# Editing a nanobody against a DUF6973 domain-containing protein

The target is a DUF6973 domain-containing protein from Vaginella massiliensis.

Target sequence: MTLFKIIKNLSFRKTQRLFLAMLSKPLFLIPTVLATVESIIYSELYFDENHSGRGVANAFRHASWTVLIAKNVEYLTTKQKAMDWAEWITNLHEEVFYNTNDFDRLMDLHNNEIGRKFYIEHSKEEKLPKRKLMKKLVEKSQHAIGLETASEISSNIDELVFLKKWYK

Starting nanobody, numbered sequentially along the chain: QVQLQESGGGLVQAGGSLRLSCAASGSLTSSNPAGWYRQAPGKQREFVAISRLGVTVYAGSVKGRFTISRDNAKNTVYLQMNSLEPEDTAVYYCNVNFDSKRYWGQGTQVTVSA

All structures and binding effects here are model predictions, and none is an experimental finding.

## R102L

The predicted effect of R102L on binding is strongly unfavorable. In the starting design, our first template, this CDR3 arginine rests against the target's S154 and S155. With leucine, the nanobody has no reliable placement on the target. The edit removes a charge and shortens the side chain, but there are no new contacts to show whether either change is responsible.

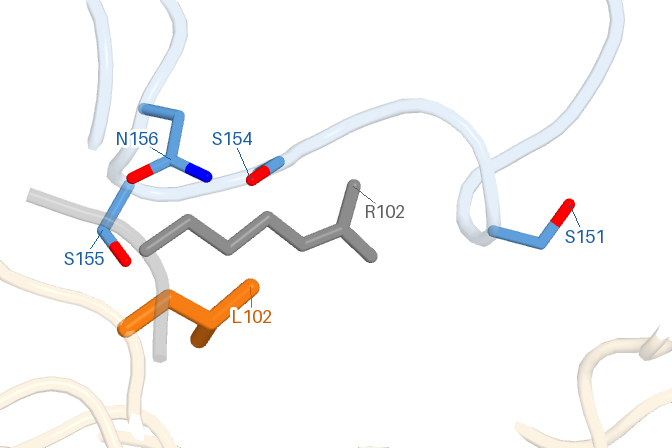
R102L near target residues S154 and S155, with the old side chain in gray, the new one in orange and the target's residues in blue. Throughout, dashed lines are the polar contacts of just the one model drawn; some don't hold up in repeat predictions, and the text doesn't count them.

## S100Q

S100Q seems to hurt predicted binding badly. The nanobody's S100, also in CDR3, lies against the target's K117, and the glutamine design yields no trustworthy complex. Both side chains are polar and uncharged, so the extra length is a plausible culprit.

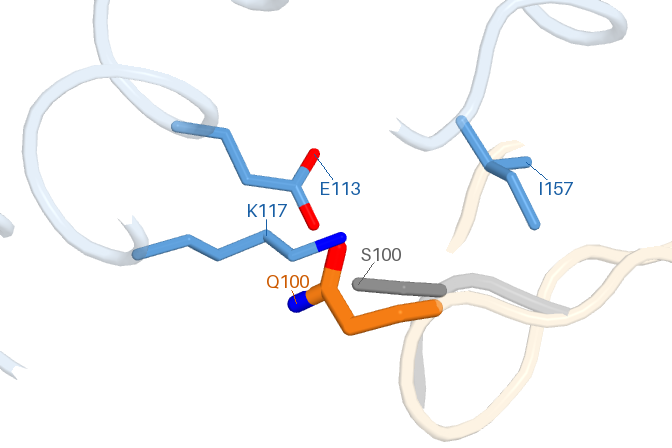
S100Q laid onto the template's pose, with target residues E113, K117 and I157.

## V55Y

Following V55Y, modelled binding is sharply reduced. This CDR2 valine nestles against D102, R105 and L106 on a target helix, while the tyrosine design finds no convincing way to dock. A spot that already encloses valine may have no room for an aromatic ring.

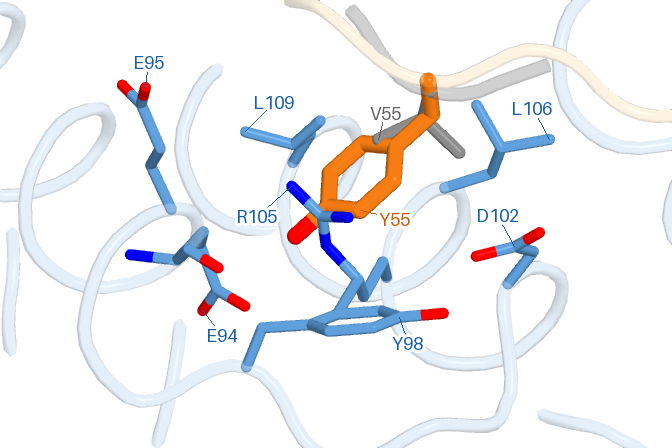
V55Y laid onto the template's pose, with target residues including D102, R105 and L106.

## L53Q

The prediction classes L53Q as affinity-enhancing. Leucine at this CDR2 position touches the target's N91 and L109. Glutamine keeps both contacts, and its backbone adds a hydrogen bond to the target's R105. Elsewhere, the nanobody's S31 gains a hydrogen bond to the target's E87, while framework residue Y37 loses one to the backbone of the target's S151.

Neither new bond uses the glutamine side chain, so the benefit may come from a small shift in how the nanobody sits. L53Q goes into the template.

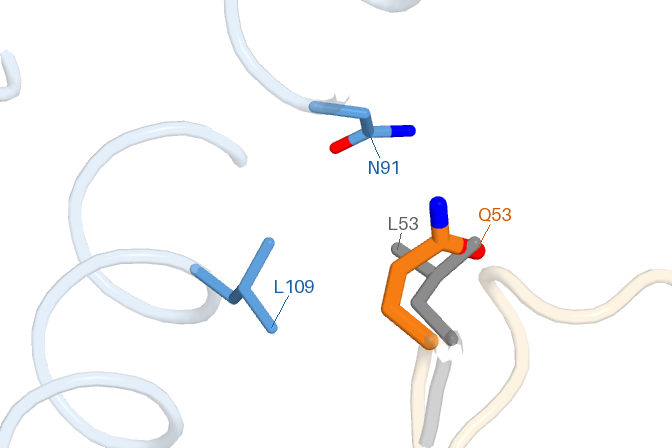
L53Q beside target residues N91 and L109.

## Q53Y

Q53Y has a very unfavorable computed effect on binding. The template's glutamine fits against the target's N91 and L109, but with tyrosine the model cannot settle on a complex. A broad, rigid ring may be harder to accommodate here than either leucine or glutamine.

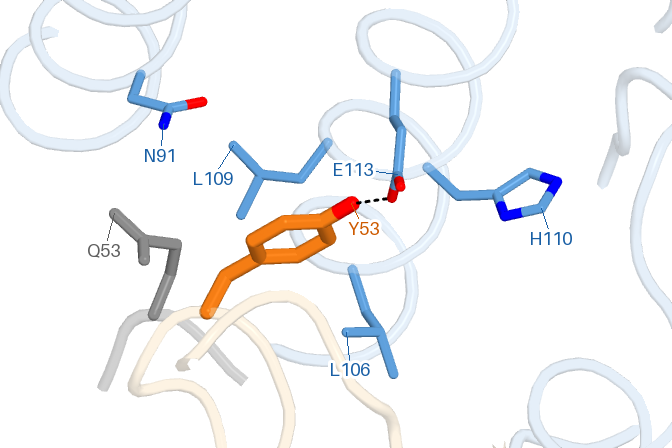
Q53Y with target residues including N91, L109 and E113.

## S31T/R52Y/V55A

S31T/R52Y/V55A appears to help binding in the model. The largest change in contacts is at CDR2 position 52. Arginine there lies against the target's L106 and L109 and forms a salt bridge with E113, but it also sits near the target's R116, another positive charge. Tyrosine gives up the salt bridge and escapes that repulsion. It meets the target's L106, H110 and I153 and hydrogen bonds to H110, a good match for a greasy ring with a polar tip.

The smaller A55 touches the target's L106, where valine touched D102 and R105. In CDR1, T31 rests on the target's E113, and serine's hydrogen bond to E87 is gone. The neighbors adjust too: the nanobody's P33 moves from the target's S154 to I157, and its S100 leaves K117. Because the edits arrive together, none can claim the gain alone. All three are carried forward.

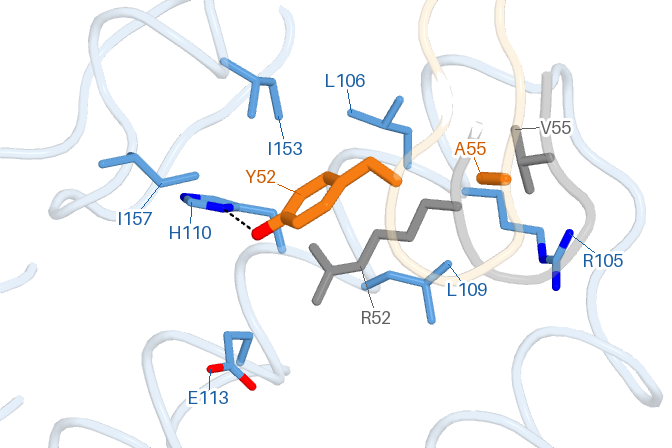
R52Y and V55A with target residues including L106, H110, E113 and I153.

## P33I/Q53S/V57A

With P33I/Q53S/V57A, predicted binding falls steeply. In the template, CDR1's P33 touches the target's I157, Q53 hydrogen bonds to the target's R116 and L109 backbone, and CDR2's V57 sits against the target's D102, L106 and A150.

The edited design has no dependable pose. Serine and alanine offer less surface for packing, and replacing proline frees the backbone of a loop. Any of these changes could be to blame.

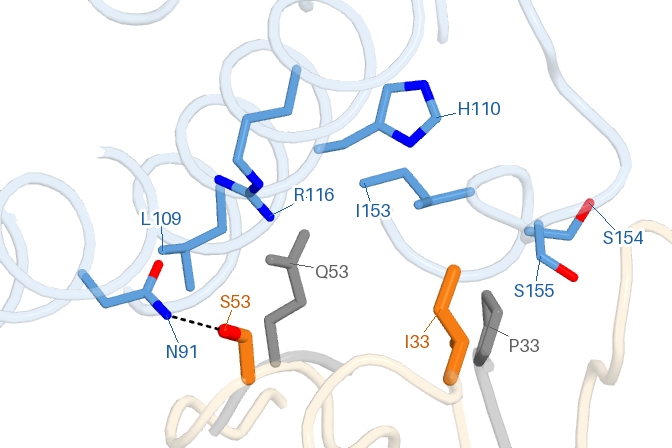
Q53S and P33I with target residues including L109, R116, I153 and S154.

## P33Y

P33Y comes out of the model as affinity-reducing. Proline touches only the target's I157, whereas tyrosine reaches L106, I153 and S154 and hydrogen bonds to H110. That looks richer until we check the nanobody's Y52, which loses its own bond to H110 and its contact with I153.

The two tyrosines seem to compete for one site, so the new contacts largely replace existing ones. The template keeps its proline.

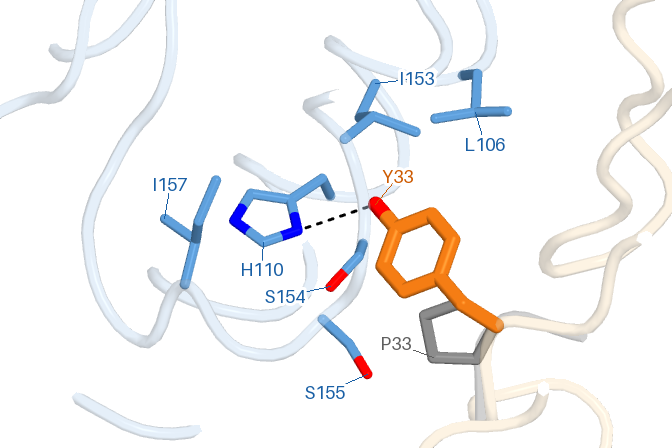
P33Y with target residues including L106, H110, I153 and S154.

## I50V/N97D/S100N

The modelled effect of I50V/N97D/S100N is heavily unfavorable. The template's I50, in CDR2, only grazes the target. In CDR3, N97 hydrogen bonds to the backbone of the target's S154, and S100 now bonds to the target's D158.

No credible complex emerges after the edits. Aspartate lacks asparagine's side-chain hydrogen bond donor and brings negative charge to the region around the target's D158, while asparagine enlarges position 100. Both are reasonable suspects, but this design cannot separate them from each other or from I50V.

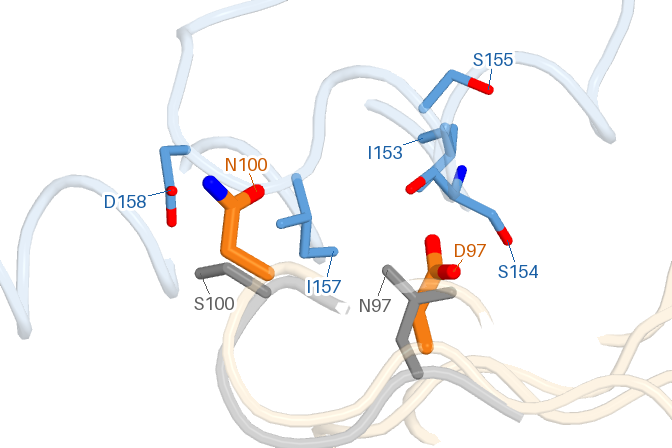
S100N and N97D laid onto the template's pose, with target residues including S154, I157 and D158.

## S100Y

S100Y looks very damaging to predicted binding. Serine's short hydroxyl group bonds to the target's D158. Tyrosine carries a hydroxyl much farther from the backbone, and the design cannot be placed with any certainty. Together with the glutamine and asparagine designs, this suggests that position 100 needs to stay small.

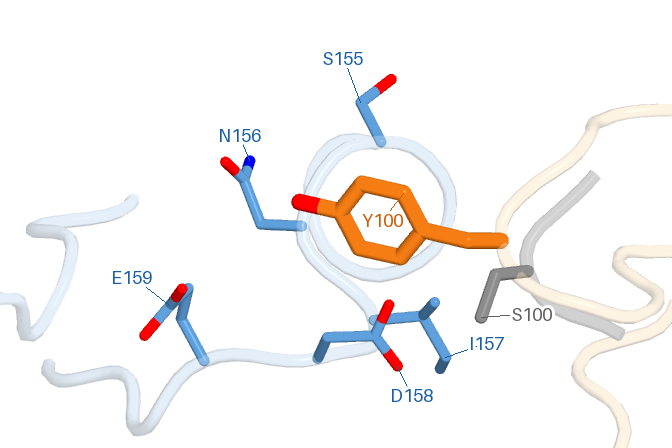
S100Y laid onto the template's pose, with target residues including I157 and D158.

## T31Y

After T31Y, computed binding is essentially unaltered. Threonine simply touches the target's E113. Tyrosine keeps that contact, reaches E87, and hydrogen bonds to the target's E87, N91 and R116. The nanobody's Y52 and Q53 also gain bonds to E113, though Q53 loses its bond to R116.

Polar groups must give up water to bond with each other, which may explain why so much new contact brings no clear benefit. T31 stays.

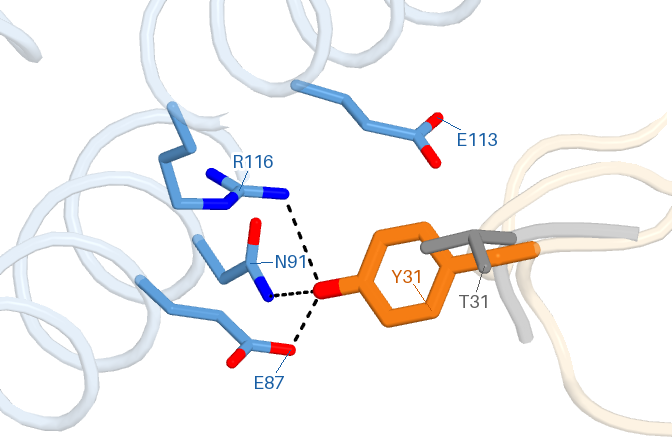
T31Y with target residues E87, N91, E113 and R116.

## R102L

On the current template, R102L is predicted to be affinity-enhancing. The arginine touches the target's S154 and hydrogen bonds to S155, while leucine only brushes the pair. Meanwhile, the nanobody's Y52 extends its packing to the target's I157.

The same edit was very costly in the starting design, so its effect depends on the rest of the nanobody. Perhaps the remodelled CDR1 and CDR2 now hold the complex without the arginine, although the contacts do not fully explain the reversal. L102 joins the template.

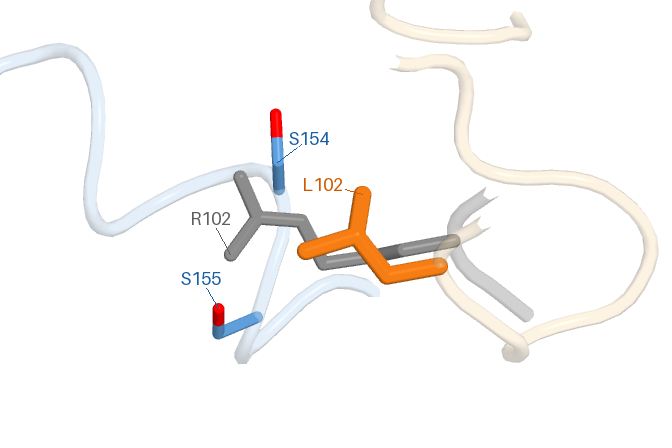
R102L beside target residues S154 and S155.

## Q53L

Q53L has a favorable effect on predicted binding. Glutamine's hydrogen bonds to the target's R116 and L109 backbone disappear, and leucine lies against L109 and E113. Farther away, framework residue K63 gains a salt bridge with the target's D102, and the nanobody's T31 loses touch with E113.

This undoes the earlier L53Q in a different setting. With tyrosine now at position 52 in place of arginine, a nonpolar neighbor may be the better fit against the target's L109. Leucine returns to the template.

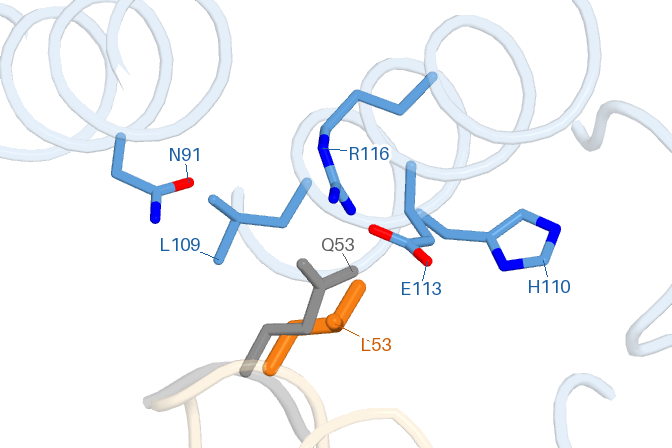
Q53L with target residues including L109, E113 and R116.

## L53F

L53F seems to weaken binding in the prediction. Phenylalanine touches the same target residues as leucine, L109 and E113, so its extra bulk finds no new partner. The nanobody also loses V57's contact with the target's L106 and K63's salt bridge with D102. The ring may nudge the loop out of position, which would fit the poor result for tyrosine here. L53 is retained.

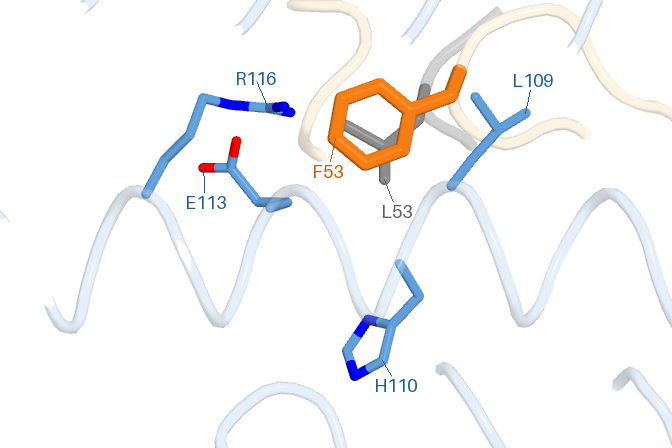
L53F with target residues including L109 and E113.

## N97R

Following N97R, modelled binding is about the same. Arginine does what asparagine does, hydrogen bonding to the backbone of the target's S154 and touching I157. The nanobody's S100 loses its bond to the target's D158 with no clear net cost. Position 97 appears to tolerate a longer side chain that can still donate a hydrogen bond, and the template keeps N97.

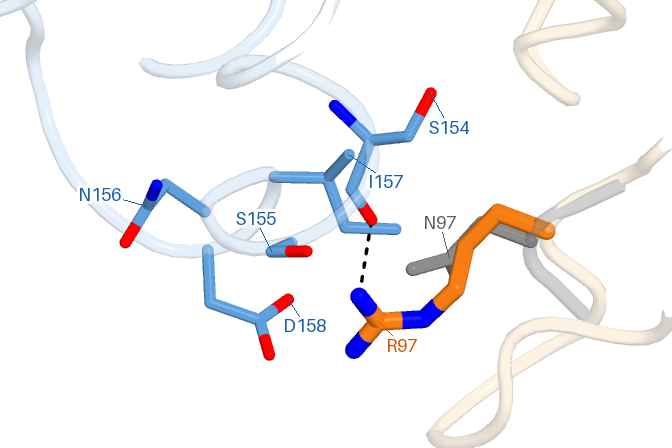
N97R with target residues including S154, I157 and D158.

## P33I/L53H/T56K

The model classes P33I/L53H/T56K as strongly affinity-reducing. At position 33, isoleucine keeps the contact with the target's I157 and trades S154 for I153. Histidine at 53 keeps the target's L109 but loses E113. At CDR2 position 56, lysine only skims the target's D102, as threonine does.

The nanobody's Y52 loses its hydrogen bond to the target's H110 and its packing against I153 and I157. This echoes P33Y and suggests that a larger residue at 33 crowds the tyrosine, though the other edits may contribute.

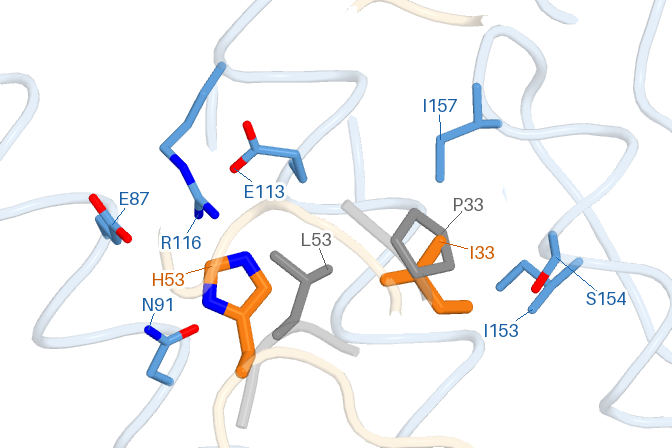
L53H and P33I with target residues including E113, I153, S154 and I157.

## Y52S

The predicted effect of Y52S is severely unfavorable. The tyrosine spans the target's L106, H110, I153 and I157 and hydrogen bonds to H110. Serine keeps a hydroxyl but is too short to cover that surface, and the model finds no reliable complex. This single edit is good evidence that the template depends on Y52.

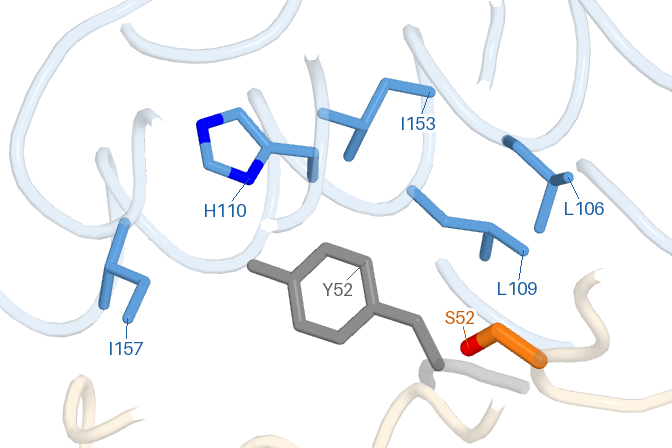
Y52S with target residues including L106, H110, I153 and I157.

## L53K

L53K appears to hurt computed binding a great deal. Lysine keeps leucine's contacts with the target's L109 and E113 and adds salt bridges to E87 and E113. The nanobody's A55 even gains a contact with the target's R105.

These contacts do not explain the loss. One possibility is that the salt bridges fail to repay the cost of pulling a charged group out of water next to the target's L109.

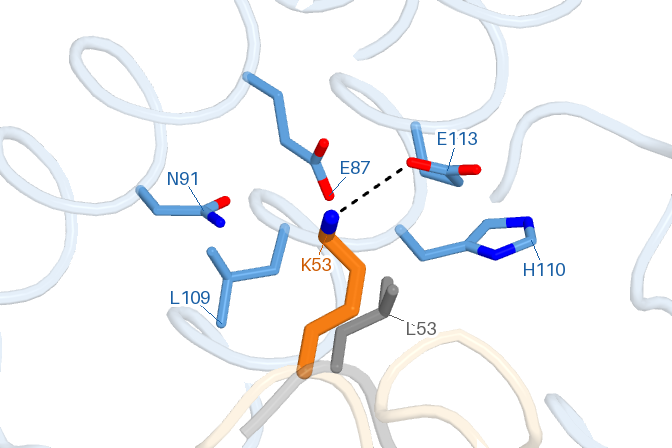
L53K with target residues including E87, L109 and E113.

## What the predictions favor for this target

The best design is the template left by Q53L. It differs from the start by S31T/R52Y/V55A/R102L, with position 53 back at leucine. Its modelled interface is confident, and its predicted binding is far better than that of the starting nanobody.

Final sequence: QVQLQESGGGLVQAGGSLRLSCAASGSLTSTNPAGWYRQAPGKQREFVAISYLGATVYAGSVKGRFTISRDNAKNTVYLQMNSLEPEDTAVYYCNVNFDSKLYWGQGTQVTVSA

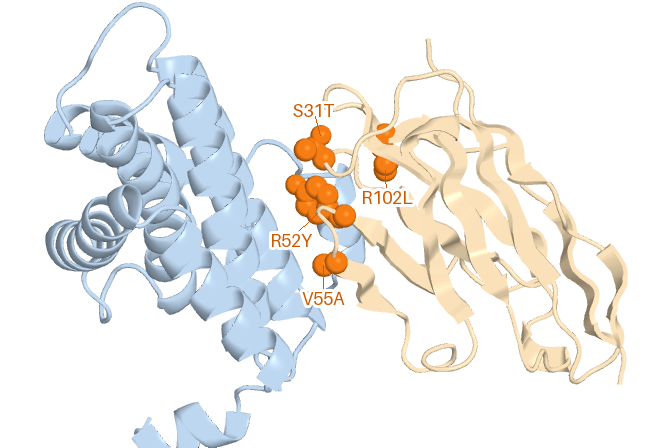
The final complex, with the target in pale blue, the nanobody in pale orange and the side chains that differ from the start as orange spheres.

The predictions favor an interface built around tyrosine at nanobody position 52, with its ring against the target's L106, I153 and I157 and a hydrogen bond to H110. Compact nonpolar residues surround it: P33 by the target's S154 and I157, L53 on L109 and E113, A55 on L106, and V57 against D102, L106 and A150. The framework contributes too, with Y37 and F47 on the target's S151 and K63 paired with D102.

In CDR3, the model is content with a hydrogen bond donor at 97, either asparagine or arginine, for the backbone of the target's S154. It prefers a small serine at 100. Leucine at 102 is favored only in the later setting, with Y52 and its companion edits in place.

The changes to avoid are shrinking Y52, crowding it from position 33, enlarging position 100, and putting an aromatic ring at 53 or 55 or a lysine at 53. Extra polar contacts around the target's E87 and E113 bring no predicted gain in the tyrosine 31 and lysine 53 designs. Edits at 53 and 102 change their effect as the template changes, so each needs to be judged alongside the residues it will actually sit with.